Student: The target is a transposase, with this sequence: MIAFPAGVKVWIAGGTTDMRRGMNTLALQVQEGLGRDPHAGEIFCFRGRKGDLVKILWHDGVGMSLYLKRLEAGKFIWPVSRSGDAVQISAAQLGYLLEGIDWRNPRWTQRPAKAG

The starting antibody Fv is: VH: QVQLVQSGAEVKKPGASVKVSCKASGYTFTRRAIHWVRQAPGQGLEWMGRIGIGDDNTKYAPRLQDRVTMTRDTSTSTVYMELSSLRSEDTAVYYCARLYVFDENSSSYWGQGTTVTVSS VL: DVVMTQSPLSLPVTLGQPASISCKSSQSQENGDGPTFLNWFQQRPGQSPRRLIYEVSYRDSGVPDRFSGSGSGTDFTLKISRVEAEDVGVYYCMQPGLEQYTFGQGTRLEIK

Computed backbone of the complex, before any changes:
């Protein structure tokens, strides 16, 4: 797993995203849907409709990267945002989210059967 | 409901500046980029630039970058576009707009337009 | 710089007949992500523009199904299956981008 700088802002996009979108399309989505600069070093996470797929987009000053992970079973535990707003999490919380566990309380959870 | 309400018409002389306001209501001001698009009489739409969220995250059309400034006041949910060194060619209707490209449930939202007339 | 070229620039159409508007980009707008995010806008006389089509082919909310969009790469088309009097106006294609947005020069649709 690529290490991110301490203190980096991590944003989970509100709602679901068409997971067929690639790097430049998701960068445009950051610009227009989140109003943030996709090249400024922040990390952007997008969820698929089934909840078992994440795409993570970031620019590290040298280039833009897109990371894709699908769980073999179960779903990620996704933050709830009724307003459609992006939710900020920490880099540590992102690490727990990517393992398919409850990133809100990582010591107490087994891998979730349902992300919500 | 989402609304973008612009300031009123302006008449200016060449060499002056104009500052048009665009007040957003009905959604969180800081969530979306706001675009400025102008239309000279009888002409098509010309994209002028965009202002994003946070610390003046902006992009300007290359033709205008030396004369245009866009700013945001979050306390009033208002975006401003300032165009300096006005010329007669800057006579146009100026629109602010939210230009969504990803959400089937979202219409584009355009301000009503602000007519700026530059005449000697 | 990207240039969006529309044809025709003026489109007189008989009521009830189909209309077709071409939009060509000077460069491919997307780098292989699939279809570009080409949009179509309608501006009725005296009104602000409104979006008709997003992502090449999806109709915006409230847009009649007589409007359809298609295309790929650099070539895109807006079709109206049967023109109605309310369709009078100027139609613009638009390509979003990370650095700039670009509108076509517009196609004026008129009833002849």
């Amino acid at each position: 797993m690529i290490a991110f700088p301490a203190g980096v802002k991590v944003w989970i996009a509100g709602g679901t995203t068409d997971m067929r979108r690639g790097m430049n399309t998701l960068a445009l989505q950051v610009q227009e849907g989140l109003g943030r600069d996709p090249h400024a070093g922040e990390i952007f996470c997008f969820r698929g409709r089934k909840g078992d797929l994440v795409k993570i987009l970031w620019h590290d000053g040298v280039g833009m990267s897109l990371y894709l992970k699908r769980l073999e079973a179960g779903k990620f535990i996704w933050p709830v945002s009724r307003s459609g707003d992006a939710v900020q999490i920490s880099a540590a919380q992102l690490g727990y989210l990517l393992e398919g566990i409850d990133w809100r309380n990582p010591r107490w959870t087994q891998r979730p059967a349902k992300a919500g | 409901q989402v609304q973008l309400v612009q300031s009123g018409a302006e008449v200016k002389k060449p060499g002056a500046s104009v500052k048009v306001s665009c007040k957003a209501s009905g959604y969180t001001f800081t969530r979306r980029a706001i675009h400025w698009v102008r239309q000279a009489p009888g002409q098509g739409l010309e994209w002028m630039g965009r202002i994003g969220i946070g610390d003046d995250n902006t992009k300007y059309a290359p033709r205008l970058q030396d004369r245009v400034t866009m700013t945001r006041d979050t306390s009033t949910s208002t975006v401003y576009m300032e165009l300096s060194s006005l010329r007669s060619e800057d006579t146009a209707v100026y629109y602010c707009a939210r230009l969504y490209v990803f959400d089937e449930n979202s219409s584009s939202y355009w301000g009503q337009g602000t007519t700026v007339t530059v005449s000697s | 710089d990207v240039v969006m070229t529309q044809s025709p620039l003026s489109l007189p159409v008989t009521l009830g007949q189909p209309a077709s508007i071409s939009c060509k980009s000077s460069q491919s707008q997307e780098n292989g992500d699939g279809p570009t995010f080409l949009n179509w806008f309608q501006q009725r006389p005296g009104q602000s523009p409104r979006r008709l089509i997003y992502e090449v082919s999806y109709r915006d909310s409230g847009v009649p199904d007589r409007f359809s969009g298609s295309g790929s790469g650099t070539d895109f088309t807006l079709k109206i299956s049967r023109v109605e009097a309310e369709d009078v106006g100027v139609y613009y294609c638009m390509q979003p981008g990370l650095e700039q947005y670009t509108f076509g020069q517009g196609t004026r649709l008129e009833i002849k």

Tutor: All structures and outcomes here are a model's predictions, plausible but not confirmed by measurement.

Student: Numbering each chain sequentially, what happens with heavy-chain F to D at position 102 and light-chain P to F at position 35?

Tutor: F102 lies against target R21, T25, L28 and Q29, while P35 has no stable contact. The pair is predicted to boost binding, and both enter the parent sequence. The pose shifts: D102 only grazes target G14 and T16, while F35 meets R20, R21 and T25. That new aromatic packing may help, but this variant cannot separate the mutations.

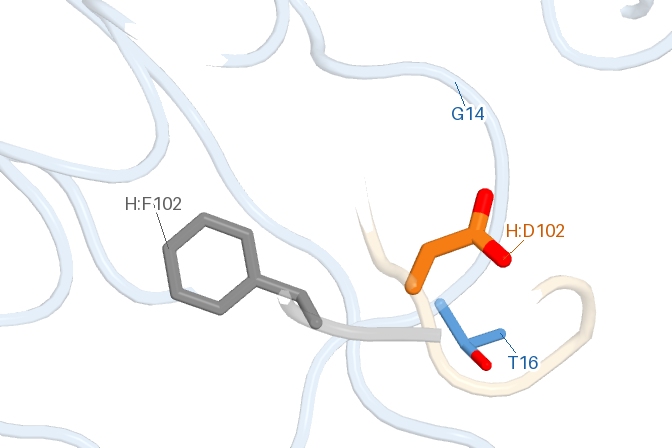
Heavy-chain F to D at position 102 near target G14 and T16, with the old binder overlaid on the new pose, the old side chain gray, the new orange and target residues blue. These views use one predicted model apiece and draw its polar contacts as dashes; the text counts only contacts that most of the models share.

Student: What about heavy-chain D to E at position 102 with light-chain L to I at position 98?

Tutor: D102 skims target G14 and T16, and L98 rests on target L28 and Q31. Predicted affinity falls, so neither is kept. E102 just reaches G14, and I98 only brushes Q31. Isoleucine branches nearer the backbone, which may spoil the fit here.

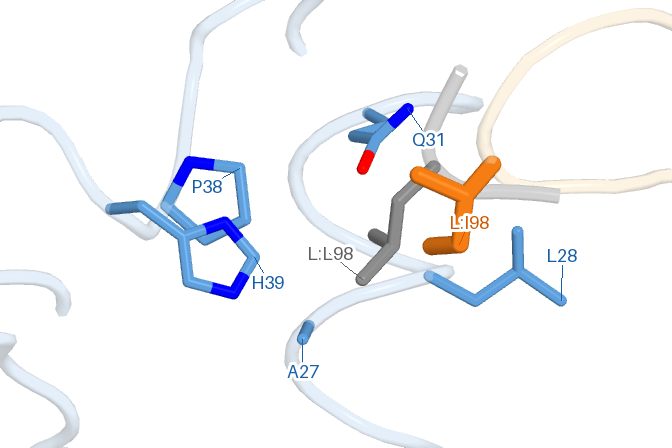
Light-chain L to I at position 98, with target A27, L28, Q31, P38 and H39.

Student: And heavy-chain R to F at position 50 with light-chain P to T at position 96?

Tutor: R50 sits against target G35, and P96 lightly touches target L28. Computed binding hardly moves, and the parent sequence stays. F50 contacts Q31 and G35, and T96 hydrogen-bonds to target E32, but heavy-chain L99 loses its packing there, perhaps cancelling the gains.

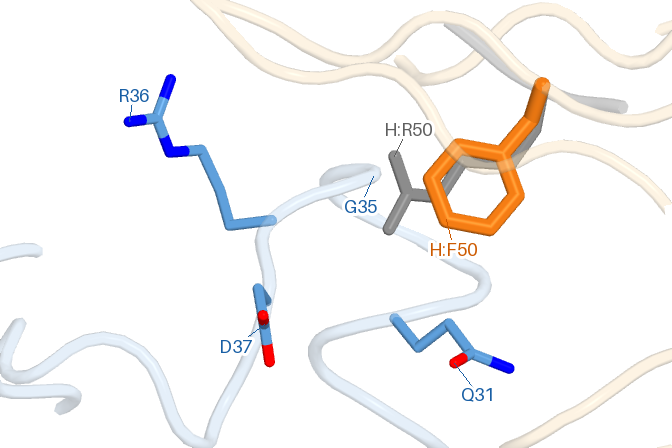
Heavy-chain R to F at position 50, with target Q31, G35, R36 and D37.

Student: Suppose heavy-chain D to R at position 102 accompanies light-chain L to I at position 98?

Tutor: Again, D102 starts near target G14 and T16, and L98 on L28 and Q31. Predicted affinity is about level, so neither is adopted. R102 approaches the similarly charged target R21, while I98 finds target H39. Isoleucine thus seems tolerable in some company, though the contacts don't clearly explain why.

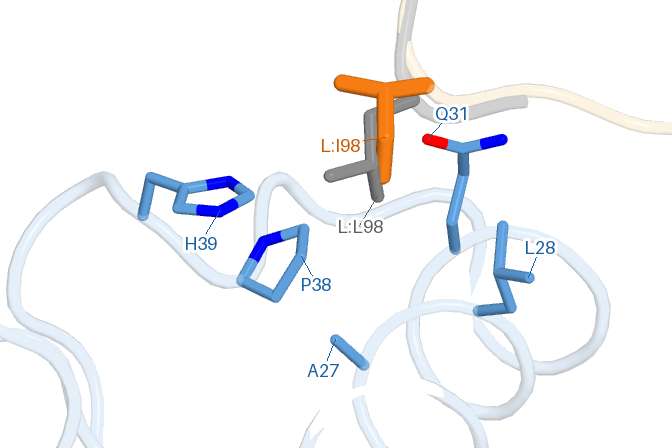
Light-chain L to I at position 98, beside target L28, Q31 and H39.

Student: How about light-chain N to M at position 31 and F to L at position 37?

Tutor: N31 touches target N24 and hydrogen-bonds to T25, while F37 covers N24, T25 and L28. Predicted affinity rises sharply, and both join the parent sequence. M31 lies against N24 and L28 and makes a backbone hydrogen bond to N24, while L37 retains T25 and L28. Heavy-chain R50 also gains a hydrogen bond to target Q31. Together, the two flexible, nonpolar side chains probably fit better around L28 on this helix.

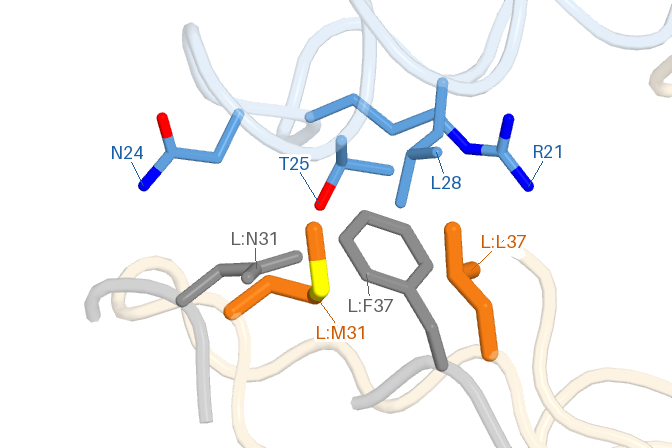
Light-chain N to M at position 31 and F to L at position 37, with target R21, N24, T25 and L28.

Student: What does heavy-chain G to L at position 52 do?

Tutor: This CDR-H2 glycine scarcely reaches target L34 and G35. The mutation is computed to be favorable and is carried forward. L52 spreads over target Q31, G35, R36 and D37, probably filling space that glycine leaves empty. The pose shifts too, trading several hydrogen bonds for new ones from heavy-chain T28 to target D85 and heavy-chain R31 to target L34.

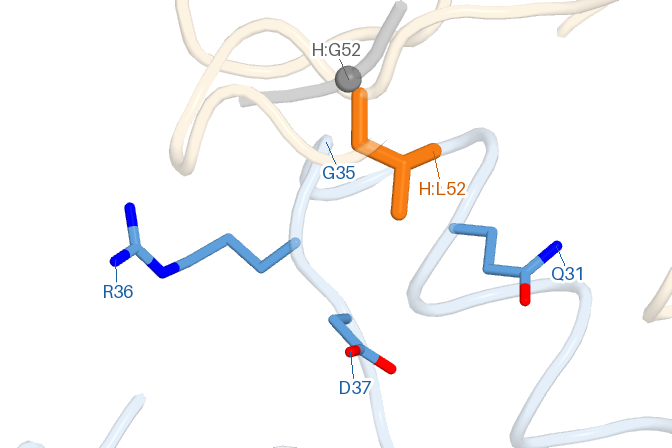
Heavy-chain G to L at position 52 near target Q31, G35, R36 and D37, with the old binder overlaid on the new pose.

Student: And heavy-chain R to N at position 31 with N to T at position 57?

Tutor: R31 leans on target W11 and D85 and hydrogen-bonds to the backbones of L34 and A86. N57 hydrogen-bonds to target D37. Computed binding is much the same, leaving the parent sequence unchanged. N31 keeps L34 and D85, and T57 only grazes D37, so the lost contacts appear dispensable.

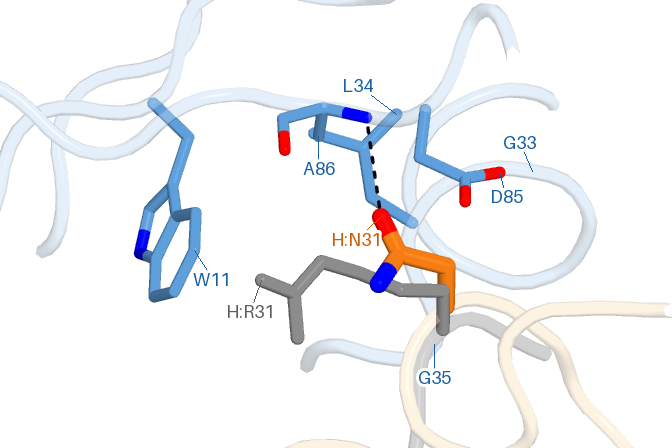
Heavy-chain R to N at position 31, with target W11, L34, D85 and A86.

Student: What if heavy-chain R to N at position 31 comes alone?

Tutor: Arginine's partners are again target W11, L34, D85 and A86. The mutation is computed to be neutral and is not kept. N31 hydrogen-bonds to D85 as heavy-chain R32 loses its salt bridge there, possibly an even trade. The bond to L34 survives, needing only backbone atoms.

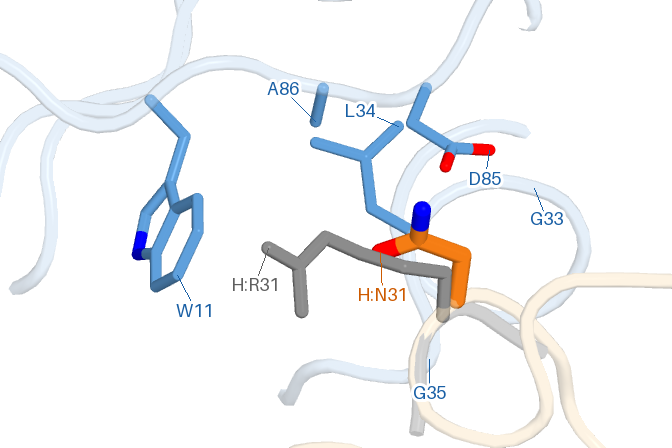
Heavy-chain R to N at position 31, among target W11, G33, L34, G35, D85 and A86.

Student: How does heavy-chain T to K at position 28 fare with light-chain E to W at position 55?

Tutor: T28 hydrogen-bonds to target D85, and E55 forms a salt bridge with target R21. Computed binding goes down, and both mutations are dropped. K28 and W55 merely rest against those same partners. Losing the polar bonds is the likely cost, though neither mutation can be singled out.

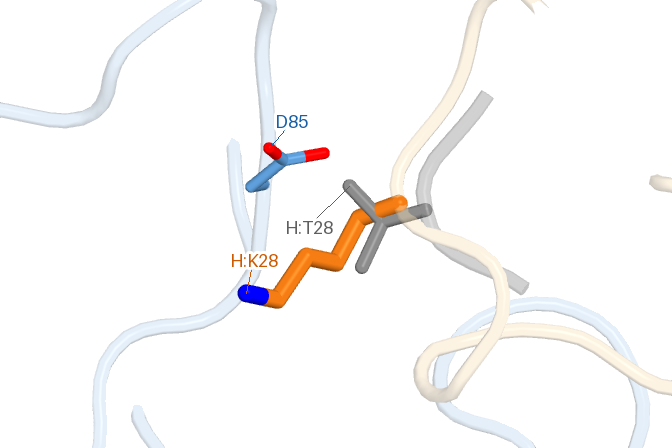
Heavy-chain T to K at position 28, with target D85.

Student: And heavy-chain T to F at position 30 with light-chain E to D at position 55?

Tutor: T30 brushes target L34 and G35, while E55 pairs with target R21. This variant is predicted to diminish binding and is set aside. F30 finds no lasting contact, D55 hardly reaches R21, and hydrogen bonds around CDR-H1 rearrange. Aspartate keeps the charge but may be too short for the bridge, although F30 could also contribute.

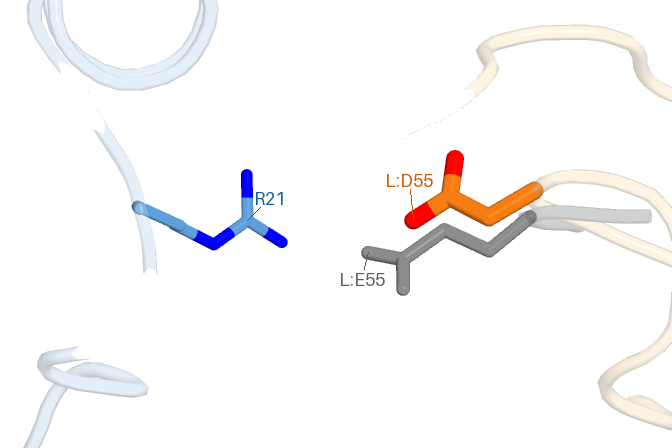
Light-chain E to D at position 55, with target R21.

Student: What about heavy-chain R to N at position 31 plus R to H at position 32?

Tutor: R31 touches target W11, L34, D85 and A86, and R32 bonds to the target's G33 backbone and forms a salt bridge with D85. Predicted affinity holds roughly steady, so the parent sequence stands. N31 keeps the L34 bond, and H32 hydrogen-bonds to the backbone of target E32. Neither arginine seems essential.

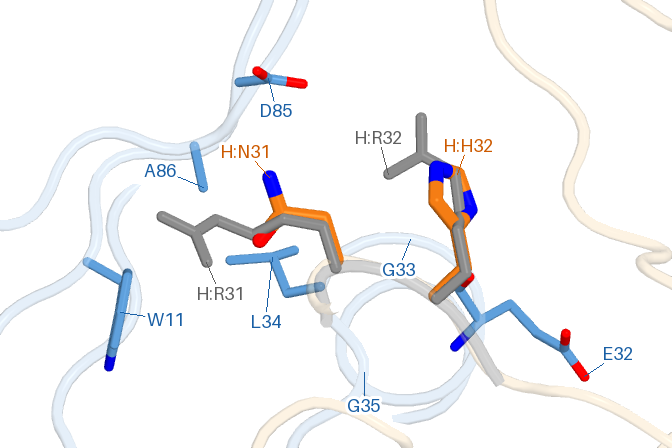
Heavy-chain R to N at position 31 and R to H at position 32, with target W11, E32, G33, L34 and D85.

Student: And heavy-chain R to N at position 31 with V to P at position 101?

Tutor: R31 has those same partners, while V101 in CDR-H3 has no persistent contact. Computed binding changes little, and neither is retained. N31 bonds to target L34 and D85. P101 also stays off the target, which may be why it is tolerated.

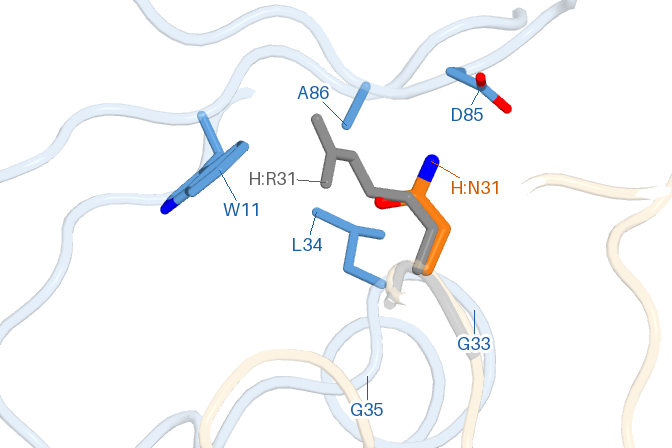
Heavy-chain R to N at position 31, near target W11, L34, D85 and A86.

Student: What happens on reverting heavy-chain D to F at position 102?

Tutor: By now D102 has no regular target contact. Predicted affinity is essentially unchanged, so aspartate stays. F102 regains target R21, T25, L28 and Q29, but heavy-chain R31, R32 and H35 each lose a contact, perhaps offsetting that. This hints that light-chain F35 drives the first variant's gain, though the surroundings now differ.

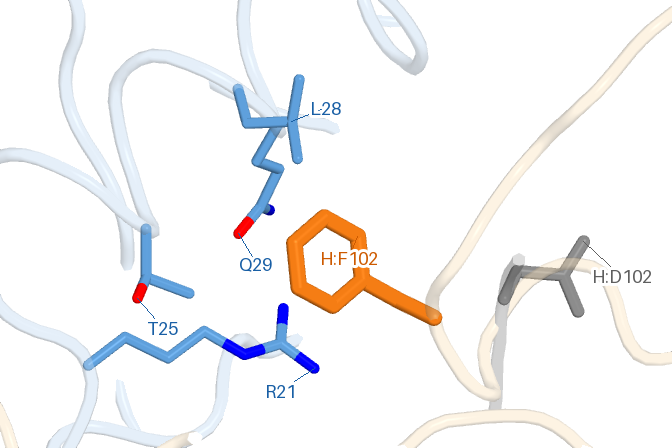
Heavy-chain D to F at position 102 near target R21, T25, L28 and Q29, with the old binder overlaid on the new pose.

Student: And heavy-chain R to H at position 32 together with D to F at position 102?

Tutor: R32 holds target G33 and D85, while D102 is unengaged. The combination is computed to be about neutral and is left out. H32 only skims target Q31, E32, L34 and G35, while F102 again covers R21, T25, L28 and Q29. Since both mutations also appear in other neutral variants, these positions seem permissive.

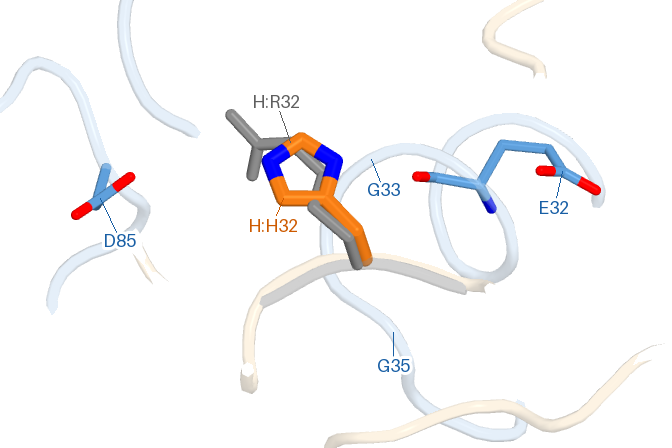
Heavy-chain R to H at position 32, with target E32, G33, G35 and D85.

Student: What does heavy-chain L to H at position 52 do?

Tutor: L52 lies across target Q31, G35, R36 and D37. Predicted affinity falls steeply, so leucine remains. H52 touches the same residues, but heavy-chain R31, R32 and H35 lose contacts with target A86, D85 and E32, respectively. A flat, polar ring probably fits this space poorly and costs more to bury.

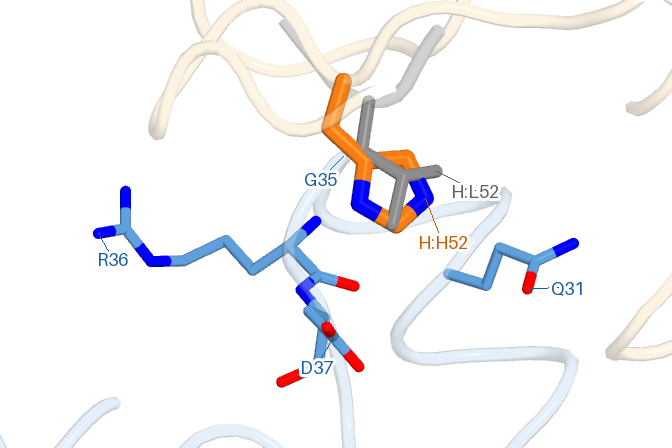
Heavy-chain L to H at position 52, with target Q31, G35, R36 and D37.

Student: How about heavy-chain R to H at position 32 with H to K at position 35?

Tutor: R32 engages target G33 and D85, and H35 both hydrogen-bonds to and nestles against target E32. The pair is computed to be unfavorable and is discarded. H32 makes only glancing contacts, while K35 forms a salt bridge with E32. Because H32 is tolerated elsewhere, lysine is the likelier cause, perhaps because the bridge doesn't repay stripping water from its charge.

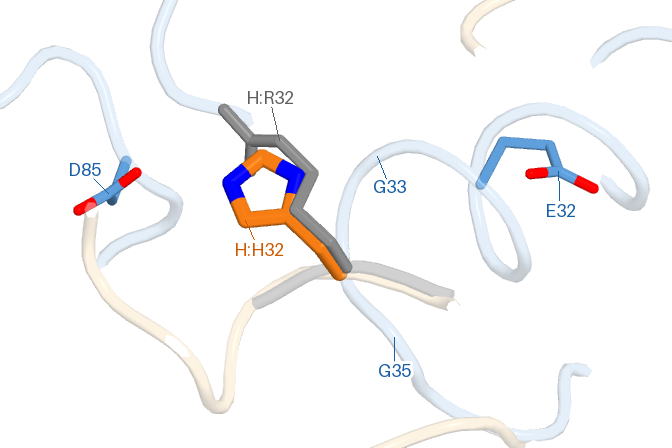
Heavy-chain R to H at position 32, beside target E32, G33, G35 and D85.

Student: Which design comes out best overall?

Tutor: The one carrying heavy-chain L52 and D102 with light-chain M31, F35 and L37. Its predicted affinity is far above the start's, and its interface is modelled with confidence. Its sequence is: VH: QVQLVQSGAEVKKPGASVKVSCKASGYTFTRRAIHWVRQAPGQGLEWMGRILIGDDNTKYAPRLQDRVTMTRDTSTSTVYMELSSLRSEDTAVYYCARLYVDDENSSSYWGQGTTVTVSS VL: DVVMTQSPLSLPVTLGQPASISCKSSQSQEMGDGFTLLNWFQQRPGQSPRRLIYEVSYRDSGVPDRFSGSGSGTDFTLKISRVEAEDVGVYYCMQPGLEQYTFGQGTRLEIK

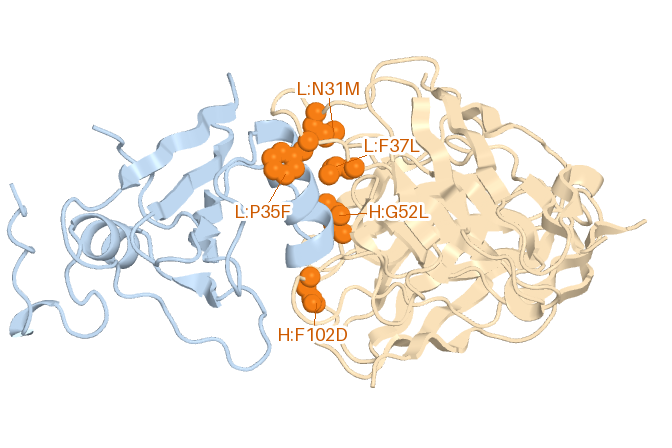
The whole final complex, with the target pale blue, the binder pale orange and side chains that differ from the start as orange spheres.

Student: So what does this target want from a binder?

Tutor: The predictions favor nonpolar packing in two places. One is heavy-chain L52 against target Q31 and the G35 to D37 loop, the only gain traced to a single mutation. The other is CDR-L1, with light-chain M31 and L37 together on the target helix at N24 and T25, and aromatic F35 against target D18, R20 and R21.

They also favor keeping light-chain E55 paired with target R21, and the hydrogen bonds from heavy-chain H35 to target E32 and heavy-chain T28 to target D85, although that evidence comes from paired mutations. Heavy-chain positions 31, 32 and 102 are more forgiving.

Above all, they argue against histidine at heavy-chain position 52, and more tentatively against lysine at heavy-chain position 35 or combining heavy-chain E102 with light-chain I98. An added contact or salt bridge is not in itself enough to raise predicted affinity.